The target is an antirestriction protein from Gammaproteobacteria. The site is a mostly helical surface where hydrophobic and aromatic side chains lie beside acidic ones.

Target sequence: MMNNAAQIETAVTANQIPTTSRINALPRHFGRHMMAVETVVFAYMRELVEAYQGGYWEFYDLSNGGFYMAPTGTQELRVSVSGNYFDGDMSPDAAGIVACLFAYGYLANSTGAAALSRHFHWLRDYALDHPEAGKILAAID

The binder is a nanobody (VHH) with this starting sequence: QLQLVESGGGLVQAGGSMRLSCAASRNLDLFILGWHRQAPGKQRELVAKILGIVARYADSVKGRFTISRDNTKNTVYLQMNSLKVEDTAVYYCAAYELLEEEYYWGQGTQVTVSS

Modelled complex:
Amino acid sequence: MMNNAAQIETAVTANQIPTTSRINALPRHFGRHMMAVETVVFAYMRELVEAYQGGYWEFYDLSNGGFYMAPTGTQELRVSVSGNYFDGDMSPDAAGIVACLFAYGYLANSTGAAALSRHFHWLRDYALDHPEAGKILAAID
Amino acid sequence: QLQLVESGGGLVQAGGSMRLSCAASRNLDLFILGWHRQAPGKQRELVAKILGIVARYADSVKGRFTISRDNTKNTVYLQMNSLKVEDTAVYYCAAYELLEEEYYWGQGTQVTVSS
Repeated sequence: MMNNAAQIETAVTANQIPTTSRINALPRHFGRHMMAVETVVFAYMRELVEAYQGGYWEFYDLSNGGFYMAPTGTQELRVSVSGNYFDGDMSPDAAGIVACLFAYGYLANSTGAAALSRHFHWLRDYALDHPEAGKILAAID
Repeated sequence: QLQLVESGGGLVQAGGSMRLSCAASRNLDLFILGWHRQAPGKQRELVAKILGIVARYADSVKGRFTISRDNTKNTVYLQMNSLKVEDTAVYYCAAYELLEEEYYWGQGTQVTVSS
């Protein structure tokens, strides 16, 4: 009843990692799993987006400790997840978040690494307040 | 390193159903699993592939075929419904190892759809 400031929780923010700092981003967050994370994220992007042709990706630190990466650009990508009955267009940023969530969940299960579970939950918390939250959450449901 | 063995093929009438199985000799984590087919005189084509719960299908089979996996049995399946004569082909199980970037193929199983 008192202290409504504690209930106005600080929103998780994303900060783009500058080009000069990119080389350390994956090792800092994932350590020995960094190659698997990058490989599986790109694999999921190609699975989710049939027309995906590659390109430059931006890296983001999240204020809660999380991380994600996403393709650049403004042209929406058609994302399909048949197991979740999702088929829709979303920004490259949202598509990247979806690919990372699938990759972190997959790797958490396959490796048992707590870091992957933590990164999944940190990114999902960010996604709850994302402008495309409805599409992101529907795709990963 | 990885052995894949298909089973379940055979003769079926158009409109019928058939389930293909592919047993793997070891755990399939960190693999993209798939089914390809090669009809007489044609190039081998992707039918379906799956990574985790995310699957993709060739346009010609969407809505009729379903790929699935059973991690406890190291097995991947292709459920084929509403079969058409043009589905006649040798069907191959495939596994792509993500970290080593290696493909593994089964020997194939014949599916023949008669009108």

Numbering is sequential along each chain, not by an antibody scheme. All structures and outcomes here are computed predictions, and real binding may differ.

In the starting model, the binder's CDR2 sets Leu51, Ile53 and Val54 against a patch that includes target Ala43, Tyr44, Leu48 and Phe102, while its Lys49 and Arg56 pair with target Glu47 and Glu50. CDR1 meets target Tyr106 and Ser110, and CDR3 rests on target Thr39 and Ala43. Each candidate is made from the incumbent, the best design so far, and compared with it.

## Candidate 1: V54K

V54K, in CDR2, ranks far worse than the starting design. Val54 sits against target Tyr44, Glu47, Leu48 and Phe102, and with lysine there the binder cannot be placed reliably. Despite the nearby glutamate, the surroundings are largely nonpolar, so the likely cost is burying a long, charged side chain.

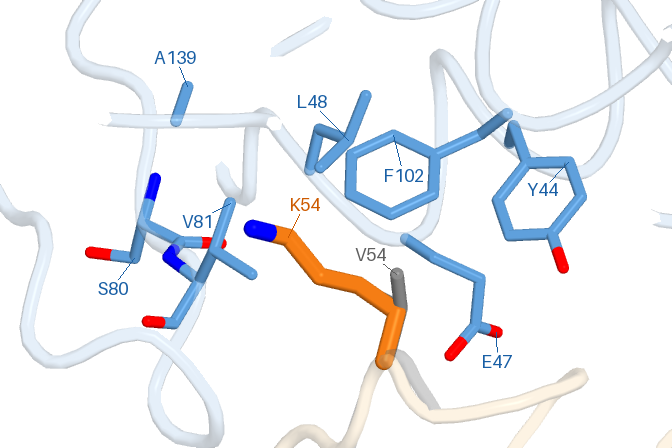
V54K laid onto the earlier pose near target Tyr44, Glu47, Leu48 and Phe102, with the old side chain gray, the new one orange and target residues blue. In every panel, a dashed line is a polar contact in that particular model; the text counts only contacts that most of the models share.

## Candidate 2: L30V/I32H

The CDR1 pair L30V/I32H reduces predicted binding. Val30 keeps the backbone hydrogen bond to target Tyr106 but lacks leucine's packing against that residue. His32 presses on target Glu47, which Ile32 only grazes, and binder Arg56 loses its salt bridge to target Glu50. Either mutation could be responsible, and neither is kept.

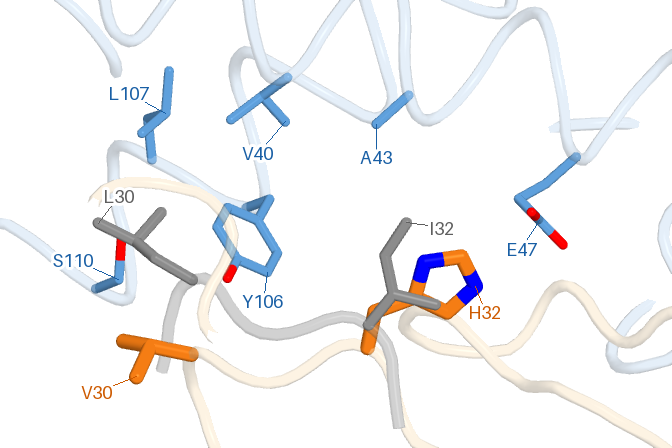
L30V/I32H with target Val40, Ala43, Glu47 and Tyr106.

## Candidate 3: L28F/L99W

L28F/L99W, placing aromatic rings in CDR1 and CDR3, underperforms badly in silico. In the incumbent, Leu28 only brushes target Tyr106 and Leu99 lies against target Thr39. The candidate yields no dependable complex. Added bulk may be at fault, but the two mutations cannot be separated.

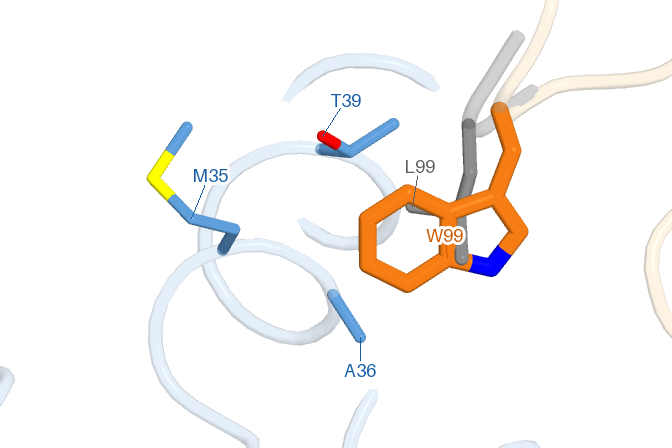
L99W beside target Met35, Ala36 and Thr39.

## Candidate 4: L98Y

With L98Y in CDR3, predicted binding is sharply reduced. Leu98 fits against target Thr39 and Ala43, one helical turn apart, whereas the tyrosine variant has no trustworthy pose. A long, flat ring with a polar tip may fit this surface less well than leucine does.

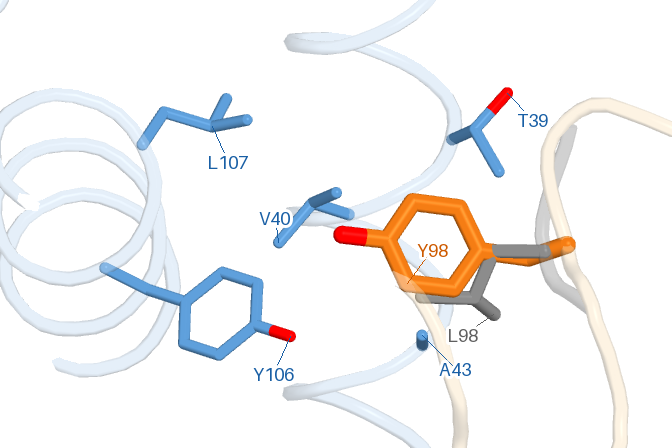
L98Y overlaid on the earlier pose, with target Thr39, Val40, Ala43 and Tyr106.

## Candidate 5: L30K

The CDR1 mutation L30K ranks far worse. Leu30 meets target Tyr106 through both packing and a backbone hydrogen bond. Lysine has the same backbone, yet the model no longer docks the binder with confidence, which suggests that a charge is poorly accommodated here.

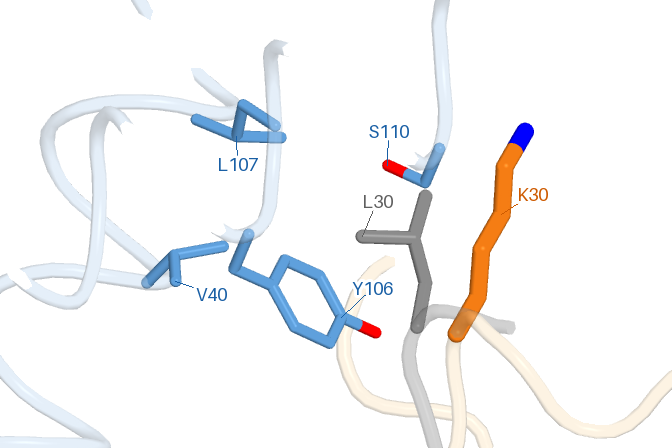
L30K near target Val40, Tyr106, Leu107 and Ser110.

## Candidate 6: L51K

L51K, in CDR2, underperforms in silico by a wide margin. Leu51 nestles among target Ala43, Tyr44, Glu47 and Tyr106, and its backbone hydrogen-bonds to Tyr44. No reliable pose emerges for lysine. Any attraction to Glu47 apparently fails to make up for disturbing a close hydrophobic fit.

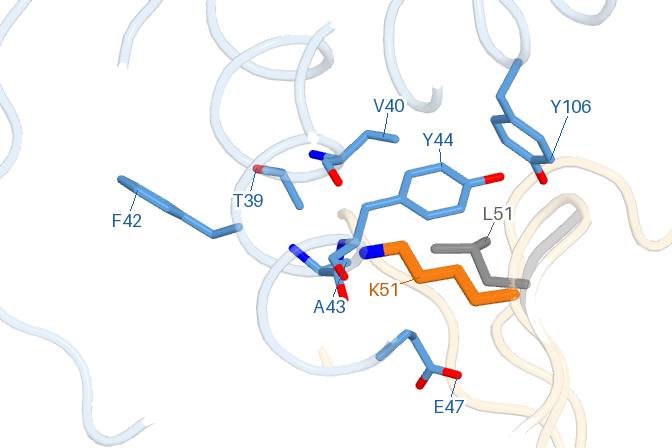
L51K superimposed on the earlier pose, among target Ala43, Tyr44, Glu47 and Tyr106.

## Candidate 7: L51I

At the same position, L51I greatly reduces predicted binding. Leucine's seat by target Ala43, Tyr44 and Tyr106 again gives way to an uncertain placement. Isoleucine has the same size and similar hydrophobicity but branches closer to the backbone. Together with L51K, this suggests that the position depends on leucine's shape. The starting design remains the incumbent.

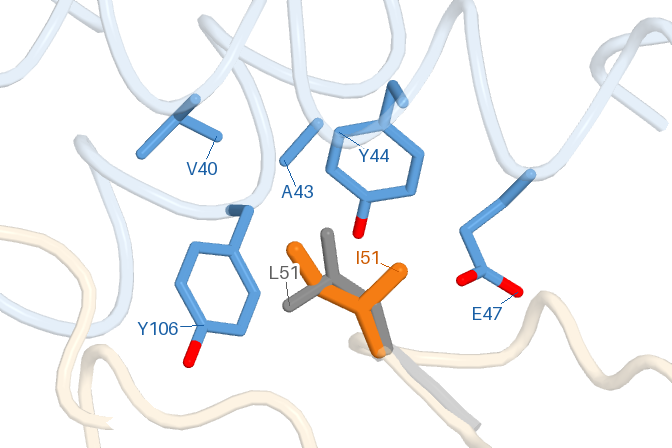
L51I with target Ala43, Tyr44, Glu47 and Tyr106.

## Candidate 8: L99M

L99M, in CDR3, ranks better and becomes the incumbent. Where Leu99 packs only against target Thr39, Met99 holds that contact and extends to target Met35 and Ala36. Its flexible, unbranched chain probably follows the helix farther, covering more nonpolar surface without much added bulk.

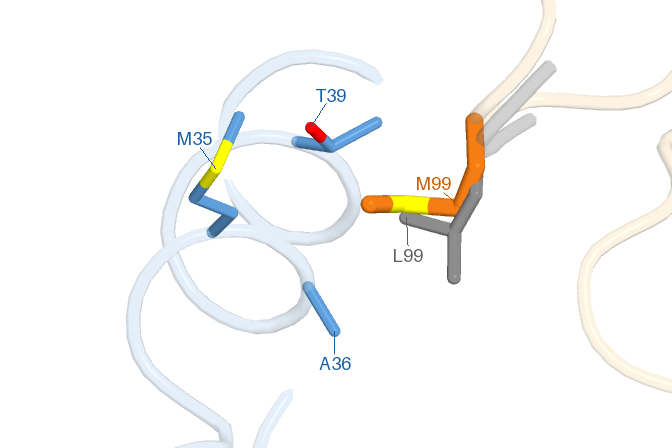
L99M alongside target Met35, Ala36 and Thr39.

## Candidate 9: I32L/R56K

Predicted binding is improved by I32L/R56K, which spans CDR1 and CDR2. Leu32 settles against target Glu47, which isoleucine scarcely reaches. Lys56 retains arginine's hydrogen bond to the Glu47 backbone and adds hydrogen bonds to target Ser80, but gives up packing against Glu47 and Glu50 and the Glu50 salt bridge. Binder Leu51 also loses its packing with target Tyr106.

The gains seem to outweigh the losses, although neither mutation can take the credit alone. Both are carried forward with L99M.

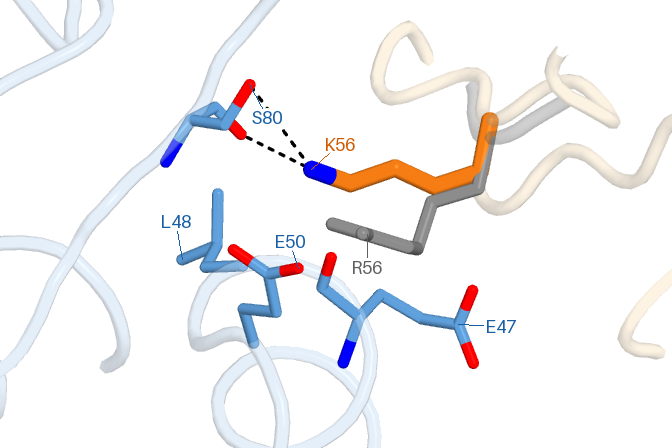
R56K with target Glu47, Leu48, Glu50 and Ser80.

## Candidate 10: M99Y

M99Y, in CDR3, ranks far worse than the incumbent. Met99 spans target Met35, Ala36 and Thr39, whereas Tyr99 keeps only Met35. A rigid ring probably cannot follow the helix as methionine does. The earlier tryptophan candidate agrees with this reading, though it carries a second mutation. Met99 stays.

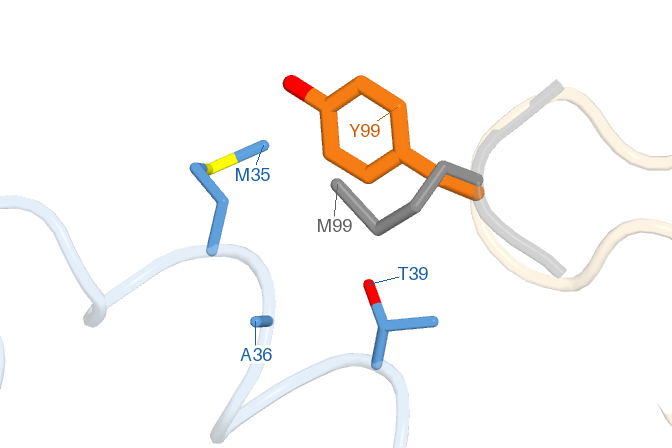
M99Y next to target Met35, Ala36 and Thr39.

## Candidate 11: K49N

The CDR2 mutation K49N outperforms the incumbent in silico. Lys49 packs and forms a salt bridge with target Glu47, while the shorter, neutral Asn49 hardly meets it. Binder Lys56 takes over both roles, and Leu51 regains its packing with target Tyr106. In exchange, Lys56 loses its hydrogen bonds to the backbones of target Glu47 and Ser80, and binder Ala55 loses a backbone hydrogen bond to target Ser82.

One possible reading is that a single lysine serves Glu47 better than two nearby positive charges. K49N joins the incumbent.

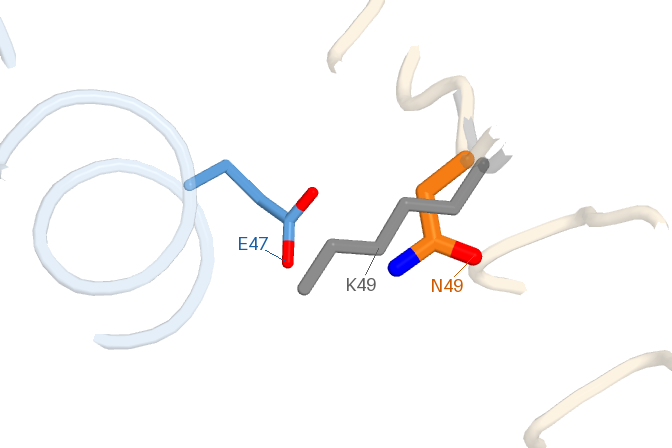
K49N and target Glu47.

## Candidate 12: L30G

In CDR1, L30G ranks worse and is dropped. In this incumbent, Leu30 holds target Tyr106 through a backbone hydrogen bond, which glycine preserves. Binder Asp59, in the framework, now lies near the like-charged target Glu50. That repulsion or a looser loop may contribute. Since valine and lysine also appear only in losing candidates, leucine may help to shape CDR1.

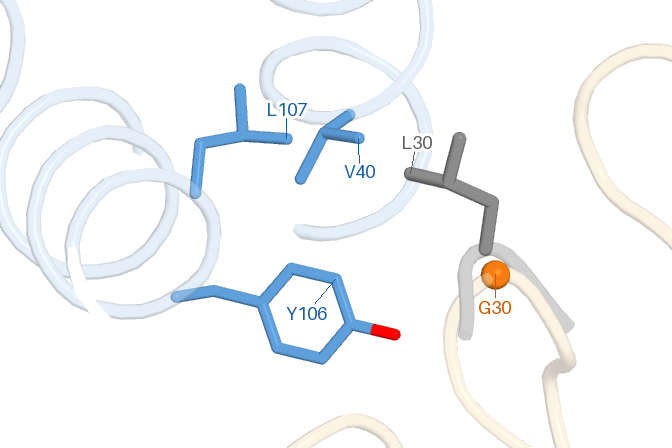
L30G near target Val40, Tyr106 and Leu107.

## Candidate 13: L98I

Predicted binding is strongly reduced by L98I in CDR3. Leu98 rests on target Ala43, but Ile98 contacts target Thr39 instead, and binder Asp59 again approaches target Glu50. With tyrosine also faring poorly here, the likely requirement is leucine's particular reach and branching.

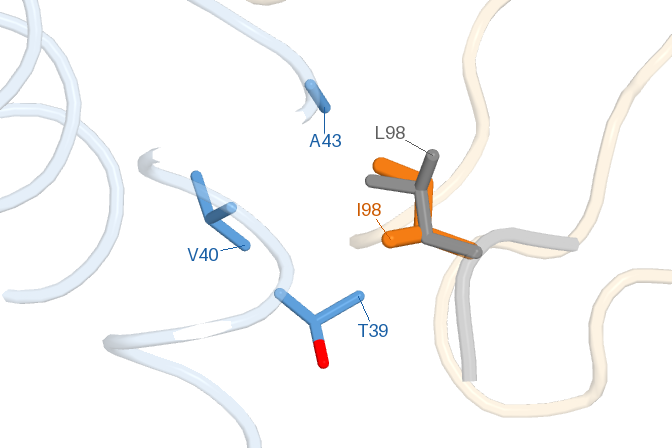
L98I with target Thr39, Val40 and Ala43.

## Candidate 14: L32S/I53V

L32S/I53V, shortening side chains in CDR1 and CDR2, underperforms in silico. Ser32 all but loses leucine's contact with target Glu47, while Val53 still lies against target Phe102. Binder Leu51 gains packing with Glu47, but the Lys56 salt bridge to it disappears. The contacts point toward position 32, though the pair does not isolate it.

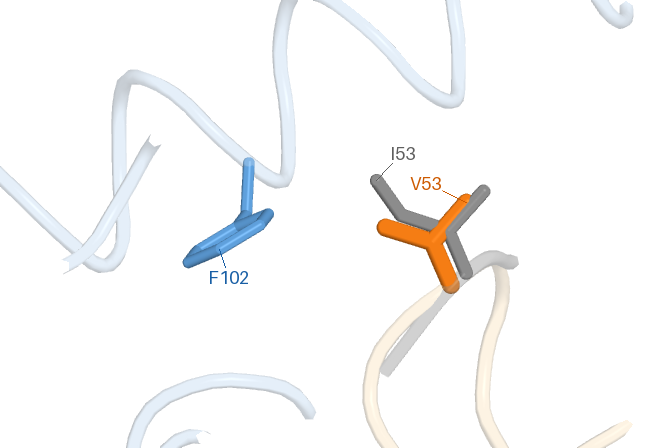
I53V beside target Phe102.

## Candidate 15: F31W

F31W, in CDR1, ranks far worse. Both rings make only glancing contact with target Tyr106. Binder Leu30 gains packing with that tyrosine, and Lys56 trades its salt bridge with target Glu47 for a hydrogen bond to the backbone of target Arg46. The lost bridge may matter, but the contacts do not explain so large a drop.

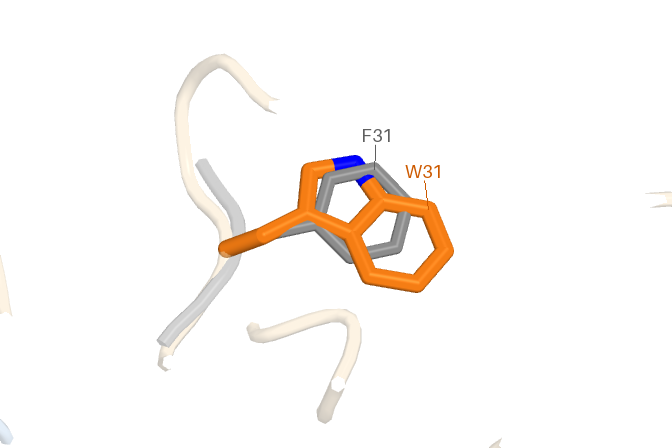
F31W, with no target residue close enough to be drawn.

## Candidate 16: G52Y

With G52Y in CDR2, the design underperforms heavily in silico. Gly52 only skims target Tyr44 and Tyr106, whereas Tyr52 packs against target Tyr106 and Asn109. Binder Leu30 also gains packing with Tyr106, but Leu32 loses its own with target Glu47. Glycine may permit a loop shape or close approach that the new contacts cannot replace.

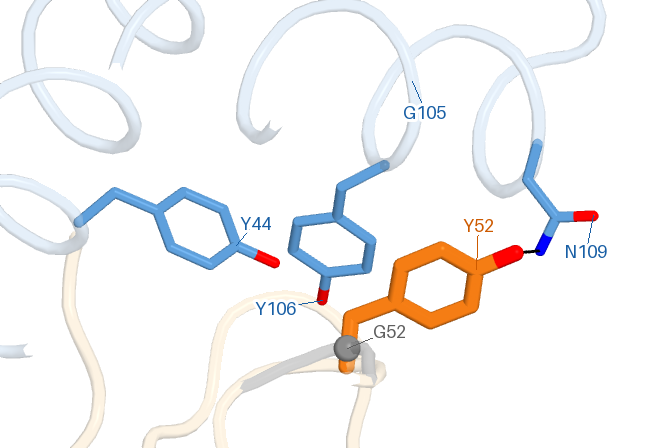
G52Y among target Tyr44, Gly105, Tyr106 and Asn109.

## The final design and what the target favors

The best design overall is candidate 11, which carries I32L/K49N/R56K/L99M and ranks far better than the start, with a confidently predicted interface.

Final sequence: QLQLVESGGGLVQAGGSMRLSCAASRNLDLFLLGWHRQAPGKQRELVANILGIVAKYADSVKGRFTISRDNTKNTVYLQMNSLKVEDTAVYYCAAYELMEEEYYWGQGTQVTVSS

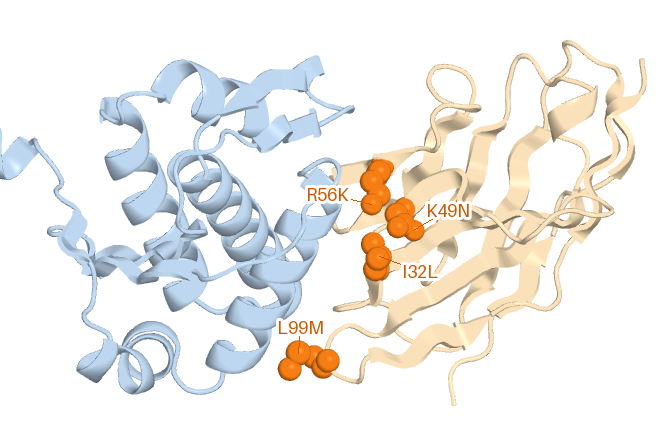
The whole final complex, with the target pale blue, the binder pale orange and side chains that differ from the start as orange spheres.

The predictions favor a closely fitted hydrophobic core in CDR2. Binder Leu51 lies against target Ala43, Tyr44 and Tyr106, with a backbone hydrogen bond to Tyr44. Val54 meets target Tyr44, Leu48 and Phe102, and Ile53 also covers Phe102. In CDR3, they favor leucine at 98 against target Ala43 and a flexible methionine at 99 along target Met35, Ala36 and Thr39. In CDR1, leucine is preferred at 30, whose backbone bonds to target Tyr106.

Around target Glu47, the favored arrangement is packing from binder Leu32, a salt bridge from Lys56 and a neutral asparagine at 49.

The predictions disfavor lysine at binder positions 30, 51 and 54, tyrosine at 52, 98 and 99, and tryptophan at 31. Even isoleucine in place of leucine at 51 or 98 is costly. Side-chain shape appears to matter as much as hydrophobicity on this surface, and added contacts alone do not ensure better predicted binding.